User: The target is an HNH domain-containing protein from a Caulobacteraceae bacterium: MSNKQRIVKALREQVWLTWMGKVYEAKCQTRWCKNIISVTNFQCGHNIPESKGGATTLGNLVPICNSCNASMSNTYTFDQWNKLHAPQDFRCCTLQ

The starting design is a 64-residue minibinder: SLADFMRAVRPRLWQIVNDWRRQNGLQPQPRPQNEDEEYDEYDRAAQDPRVRAAFRRLFREVLQ

Predicted structure:
Amino acid sequence: MSNKQRIVKALREQVWLTWMGKVYEAKCQTRWCKNIISVTNFQCGHNIPESKGGATTLGNLVPICNSCNASMSNTYTFDQWNKLHAPQDFRCCTLQ
Amino acid sequence: SLADFMRAVRPRLWQIVNDWRRQNGLQPQPRPQNEDEEYDEYDRAAQDPRVRAAFRRLFREVLQ
């Protein structure tokens, strides 16, 4: 399913600008991830997953790449995800 | 505010996309009303490194 929760543009931009600042590009917020994301191409990852009642609000969203968002899914909070090492299958997405 | 920053930036991002389209033999287009379509177009144009450089330059210019 590529149909992650749709997030209004204003909130997406707020998430990017709050975390990254007024820049076009920055590294994915996942500490060990090397992917570069941009204000026009990033995913709002939930720290507390939606399946566990995580709100779609500025305080619970983190800008990350597609690969991290898909791999984190509903399995990890972002804090947990950020402490892992890269999953074995993750590399096929990070080369992008 | 951060919203005011993006309000200033977004129309100029679309101008860069249309310049890229013209350079590739395509017609300029109005900015899509659907936000997902708009962002897909930015991402498609940003495959060109010159477009990414222009986007980076724009952010610096608007910040001033």

Where do they meet?

Expert: The binder's three helices cover the target's helical Lys9, Glu13 and Leu17, loop residues Lys22 to Tyr24 and Val39 to Asn41, and strand residue Glu25. All structures and binding effects here come from computation rather than measurement.

User: What does R50D do to the binder's affinity for the target?

Expert: Nothing meaningful; predicted affinity holds steady. Neither Arg nor Asp at this helix 3 position keeps contact with the target. Salt bridges to target Arg6 and Lys9 disappear elsewhere, at no apparent cost. The starting design remains the parent, the best so far, on which the next step builds.

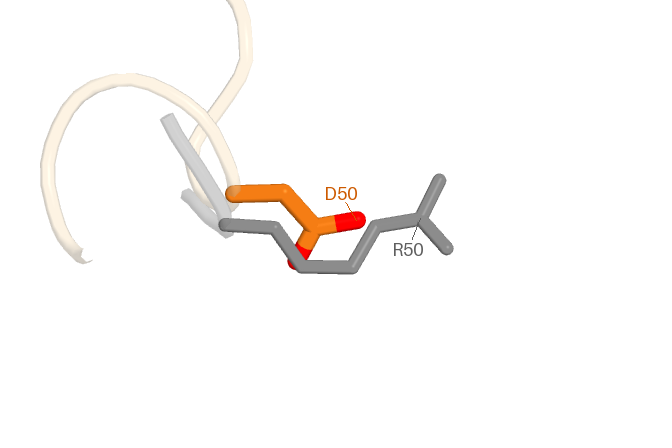
R50D has no target residue near enough to draw; close-ups show the old side chain in gray, the new in orange and target residues in blue. Only one of the repeated predictions is pictured each time, with dashes for its possible hydrogen bonds; the text follows the consensus of the predictions, so the two can differ.

User: Does L2N strengthen the binder's hold?

Expert: Yes, it strengthens predicted binding, and Asn2 joins the parent. In helix 1, both Leu and Asn rest against target Leu17, so the contacts don't explain the gain. A polar side chain may simply suit a spot so near the chain's end.

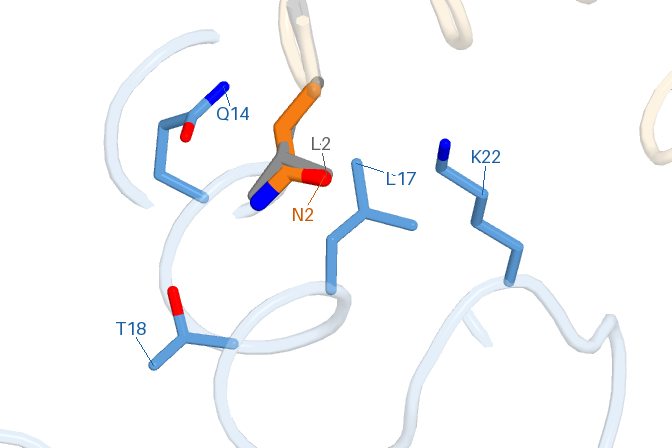
L2N beside target Gln14, Leu17, Thr18 and Lys22.

User: Do S1T, E35S and D36A together push affinity up or down?

Expert: Down, in the prediction, so the parent stays. Binder residue 1 loses a faint touch on target Lys22. In helix 2, Ser35 still meets target Lys9 but lacks Glu35's hydrogen bond to its backbone, while Ala36 grazes target Gln5 where Asp36 had no lasting partner. The lost bond may matter, but no swap is isolated.

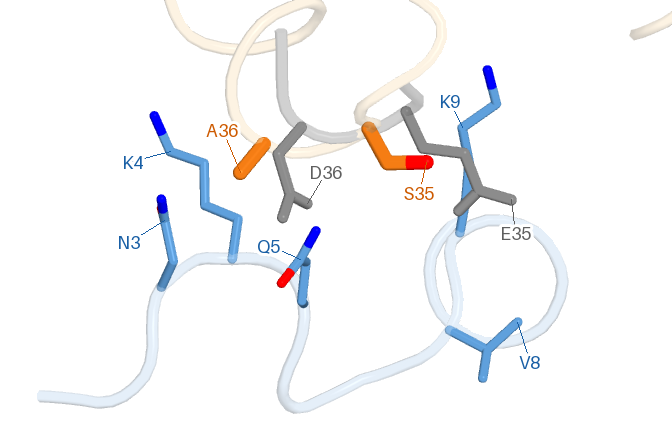
E35S and D36A near target Gln5, Val8 and Lys9.

User: What does F55V do to affinity?

Expert: It lowers predicted affinity sharply and is dropped. Phe55 in helix 3 lies against target Tyr24; with Val, the binder cannot be placed reliably. A short, branched side chain probably cannot replace the ring's broad surface.

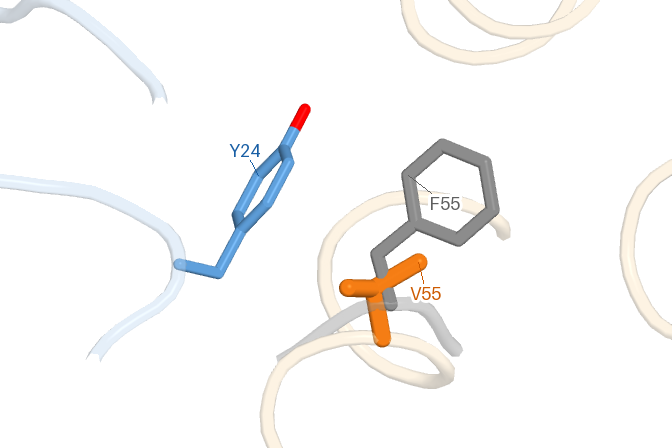
F55V beside target Tyr24.

User: Does N2F tighten binding?

Expert: No, modelled binding gets weaker, so Asn2 stays. Phe keeps the contact with target Leu17 and also reaches Thr18. Since Asn outranks both Leu and Phe, hydrophobic bulk seems unhelpful here, even when it touches more of the target.

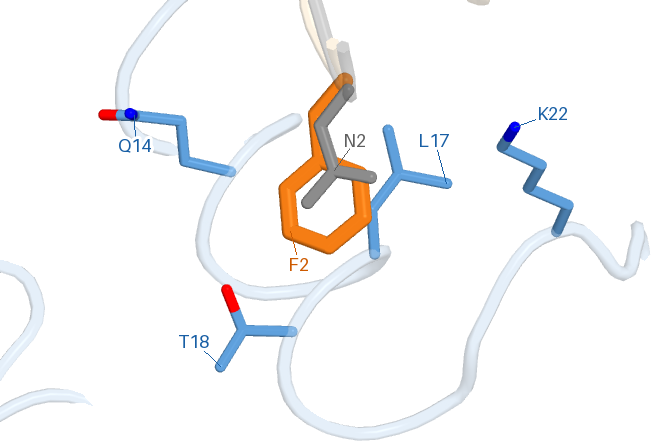
N2F with target Leu17 and Thr18.

User: Which way does A46L move affinity?

Expert: Far down, as computed, and the parent keeps Ala46. This helix 2 residue only brushes target Tyr24. Leu brushes Thr40 too, but binder Tyr39 and Asp43 lose their packing against target Thr40 and Asn41, and binder Arg52 moves from Tyr24 to Glu25. Binder Arg31 also nears the target's similarly charged Lys9. The larger side chain may disturb how the helices sit.

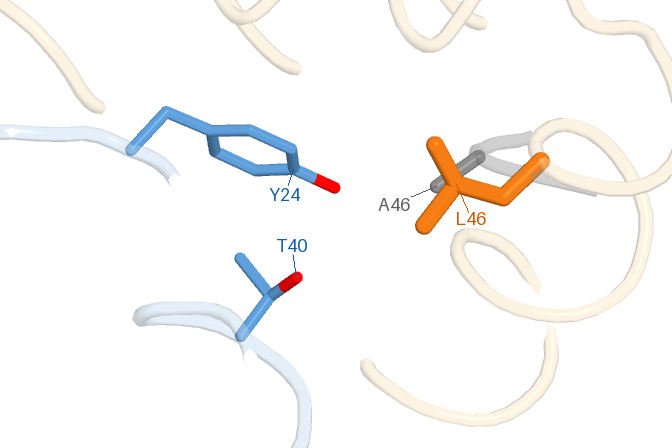
A46L with target Tyr24 and Thr40.

User: What do F5E, Y39T and F59M do together?

Expert: They lower predicted affinity and are not kept. In helix 1, Glu5 forms a salt bridge with target Lys22 but gives up Phe5's contact with Leu17. In helix 2, Thr39 meets target Asn41, whereas Tyr39 touched Lys9 and Thr40 and hydrogen-bonded to Glu13. In helix 3, Met59 retains target Val23, Tyr24 and Val39 and adds Lys22. The whole binder also shifts, and no single swap can be blamed.

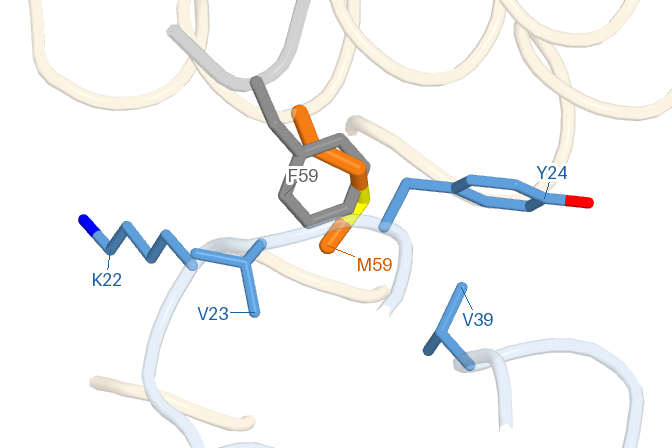
F59M among target Lys22, Val23, Tyr24 and Val39.

User: Does M6F give a stronger hold?

Expert: No, the expected hold is weaker, so Met6 remains. From helix 1, both side chains press on target Glu13 and Leu17, and Phe adds Val39. A rigid ring may fit less well than flexible Met, and binder Arg31 again approaches target Lys9, possibly adding repulsion.

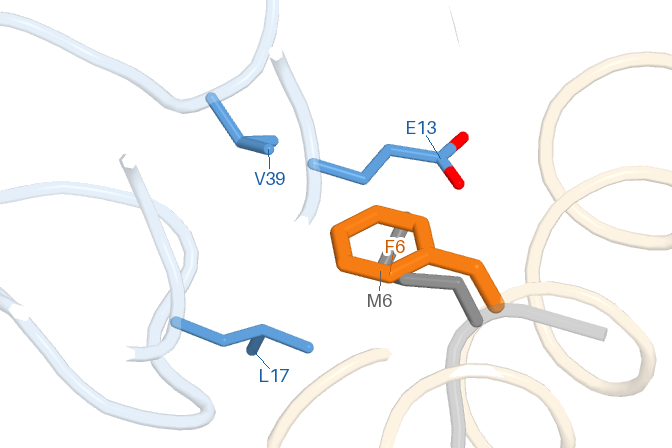
M6F with target Glu13, Leu17 and Val39.

User: In your view, does E35K push affinity up or down?

Expert: Up, by prediction, and Lys35 is carried forward. Glu35 lay against target Lys9 and bonded to its backbone; Lys instead lies against target Glu13 and forms a salt bridge. Binder Asp36 now leans on Lys9, while binder Tyr39 leaves it. The new charge pair plausibly accounts for the gain.

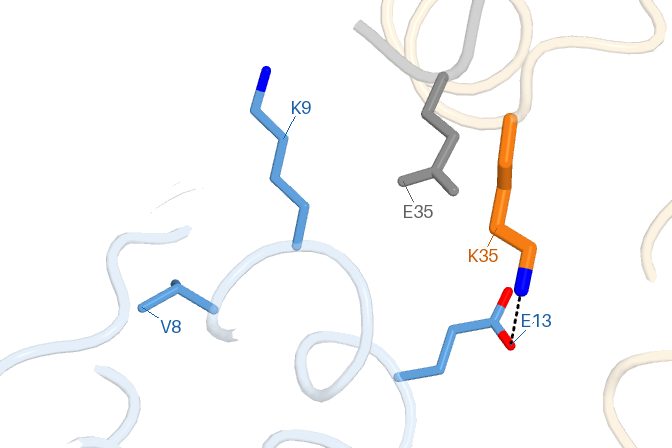
E35K near target Val8, Lys9 and Glu13.

User: What happens to affinity with N2S, Y42R and A46M?

Expert: It is predicted to fall steeply, leaving the parent unchanged. Binder Asn2 met target Leu17, Tyr42 met target Thr40, and Ala46 skimmed target Tyr24. The variant has no trustworthy placement, so its contacts are unknown. Crowding at position 46 would echo A46L, but any of the swaps could contribute.

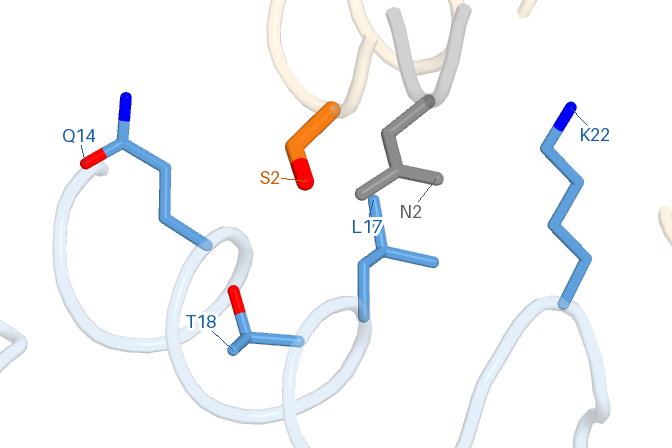
N2S near target Gln14, Leu17, Thr18 and Lys22.

User: Do F5Y, K35Y and F59L strengthen binding?

Expert: No, computed binding gets much weaker, and none is kept. Tyr5 preserves the contacts with target Leu17 and Lys22. Tyr35 trades the salt bridge to target Glu13 for packing against Lys9 and Ala10, and Leu59 holds target Val23 and Tyr24 but misses Val39. Both losses are plausible causes, though this step cannot separate the swaps.

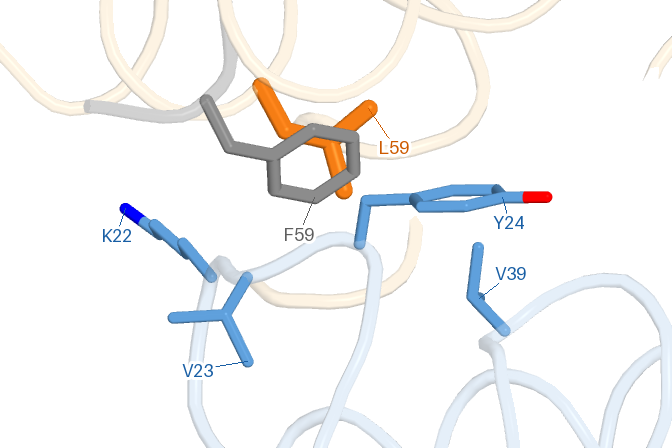
F59L with target Val23, Tyr24 and Val39.

User: Does F55Y send affinity up or down?

Expert: Down, as modelled, so the parent stands. Both rings sit against target Tyr24, and the contacts leave the decline unexplained.

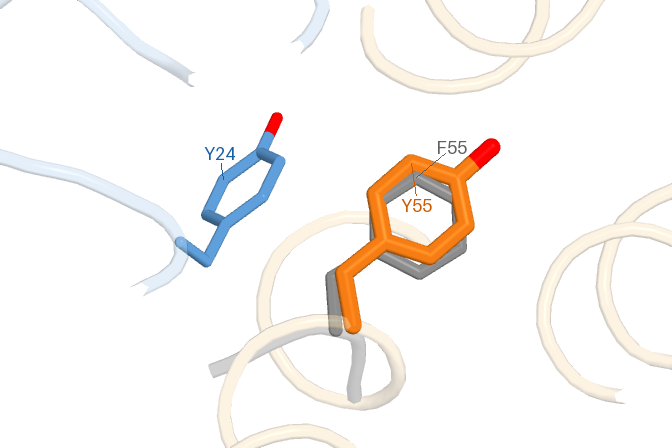
F55Y beside target Tyr24.

User: What does D36G do to affinity?

Expert: It lowers predicted affinity, so Asp36 is retained. In this parent, Asp36 rests on target Lys9 and forms a salt bridge with it, whereas Gly hardly reaches it. Losing the charge probably hurts, and Gly may also loosen helix 2.

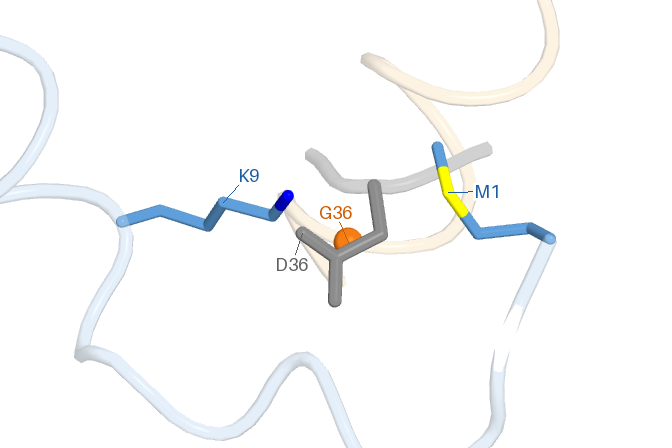
D36G with target Met1 and Lys9.

User: Does K35G improve the hold?

Expert: No, binding is expected to weaken, and Lys35 stays. Gly loses the salt bridge to target Glu13 and only grazes Lys9. Around that target lysine, binder Asp36 loses its packing, Glu38 gains a salt bridge, and Arg10 brings a like charge close. This supports the idea that pairing with Glu13 matters.

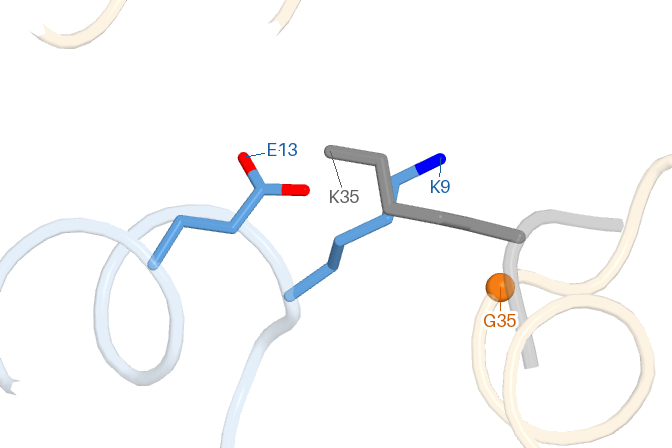
K35G with target Lys9 and Glu13.

User: Would you expect Y42S to raise or lower affinity?

Expert: The prediction is lower, so Tyr42 is kept. Its ring extends from helix 2 to cover target Thr40, which Ser scarcely touches, and binder Lys35 also loses its packing against target Glu13. Ser is probably too short to span the gap.

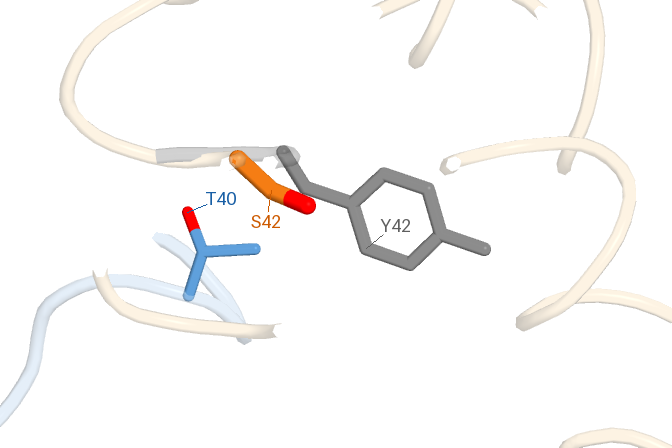
Y42S beside target Thr40.

User: What do L13M, F55Y and L63A do to affinity?

Expert: They raise predicted affinity, and all enter the parent. Met13 in helix 1 lightly touches target Thr40, where Leu had no stable contact. In helix 3, Tyr55 keeps target Tyr24 and the smaller Ala63 keeps target Lys22. Binder Lys35 and Tyr39 gain packing against target Lys9, while Lys35 stops lying along Glu13 but retains the salt bridge. F55Y alone was unfavorable, so the gain presumably comes from the other swaps or from the combination.

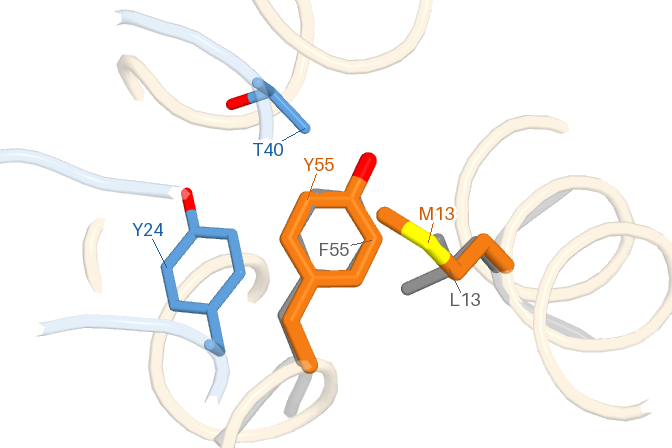
F55Y and L13M with target Tyr24 and Thr40.

User: Which design ranks highest overall?

Expert: The one carrying L2N, L13M, E35K, F55Y and L63A, which has a confidently modelled interface and is predicted to bind far better than the start: SNADFMRAVRPRMWQIVNDWRRQNGLQPQPRPQNKDEEYDEYDRAAQDPRVRAAYRRLFREVAQ

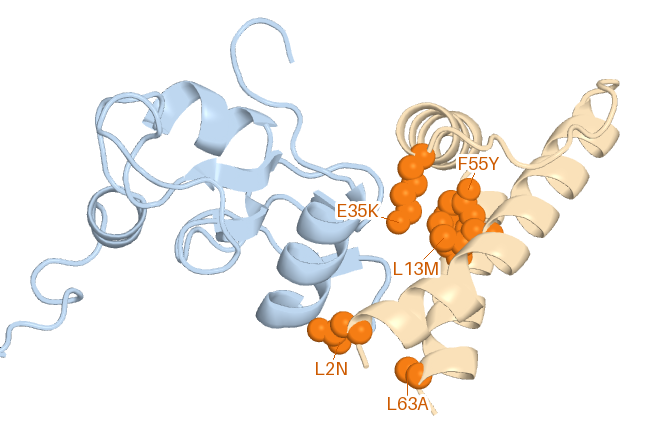
The final complex, with the target pale blue, the binder pale orange and side chains that differ from the start as orange spheres.

User: What does this target want from a binder?

Expert: The predictions favor complementary charges along the target's helix: binder Arg10 and Lys35 facing Glu13, and binder Asp36 facing Lys9. Around target Leu17, they favor polar Asn at position 2 and flexible Met at 6, alongside Phe5.

Over the target's loops, they favor aromatic binder residues: Tyr39 and Tyr42 on Thr40, a ring at 55 on Tyr24, and Phe59 across Val23, Tyr24 and Val39. The case for Phe5, Tyr39 and Phe59 rests on combined swaps, and Tyr55 comes out ahead only together with Met13 and Ala63.

They argue against enlarging Ala46, placing Phe at 2 or 6, shrinking the rings at 42 or 55, and stripping the charged side chains from 35 or 36.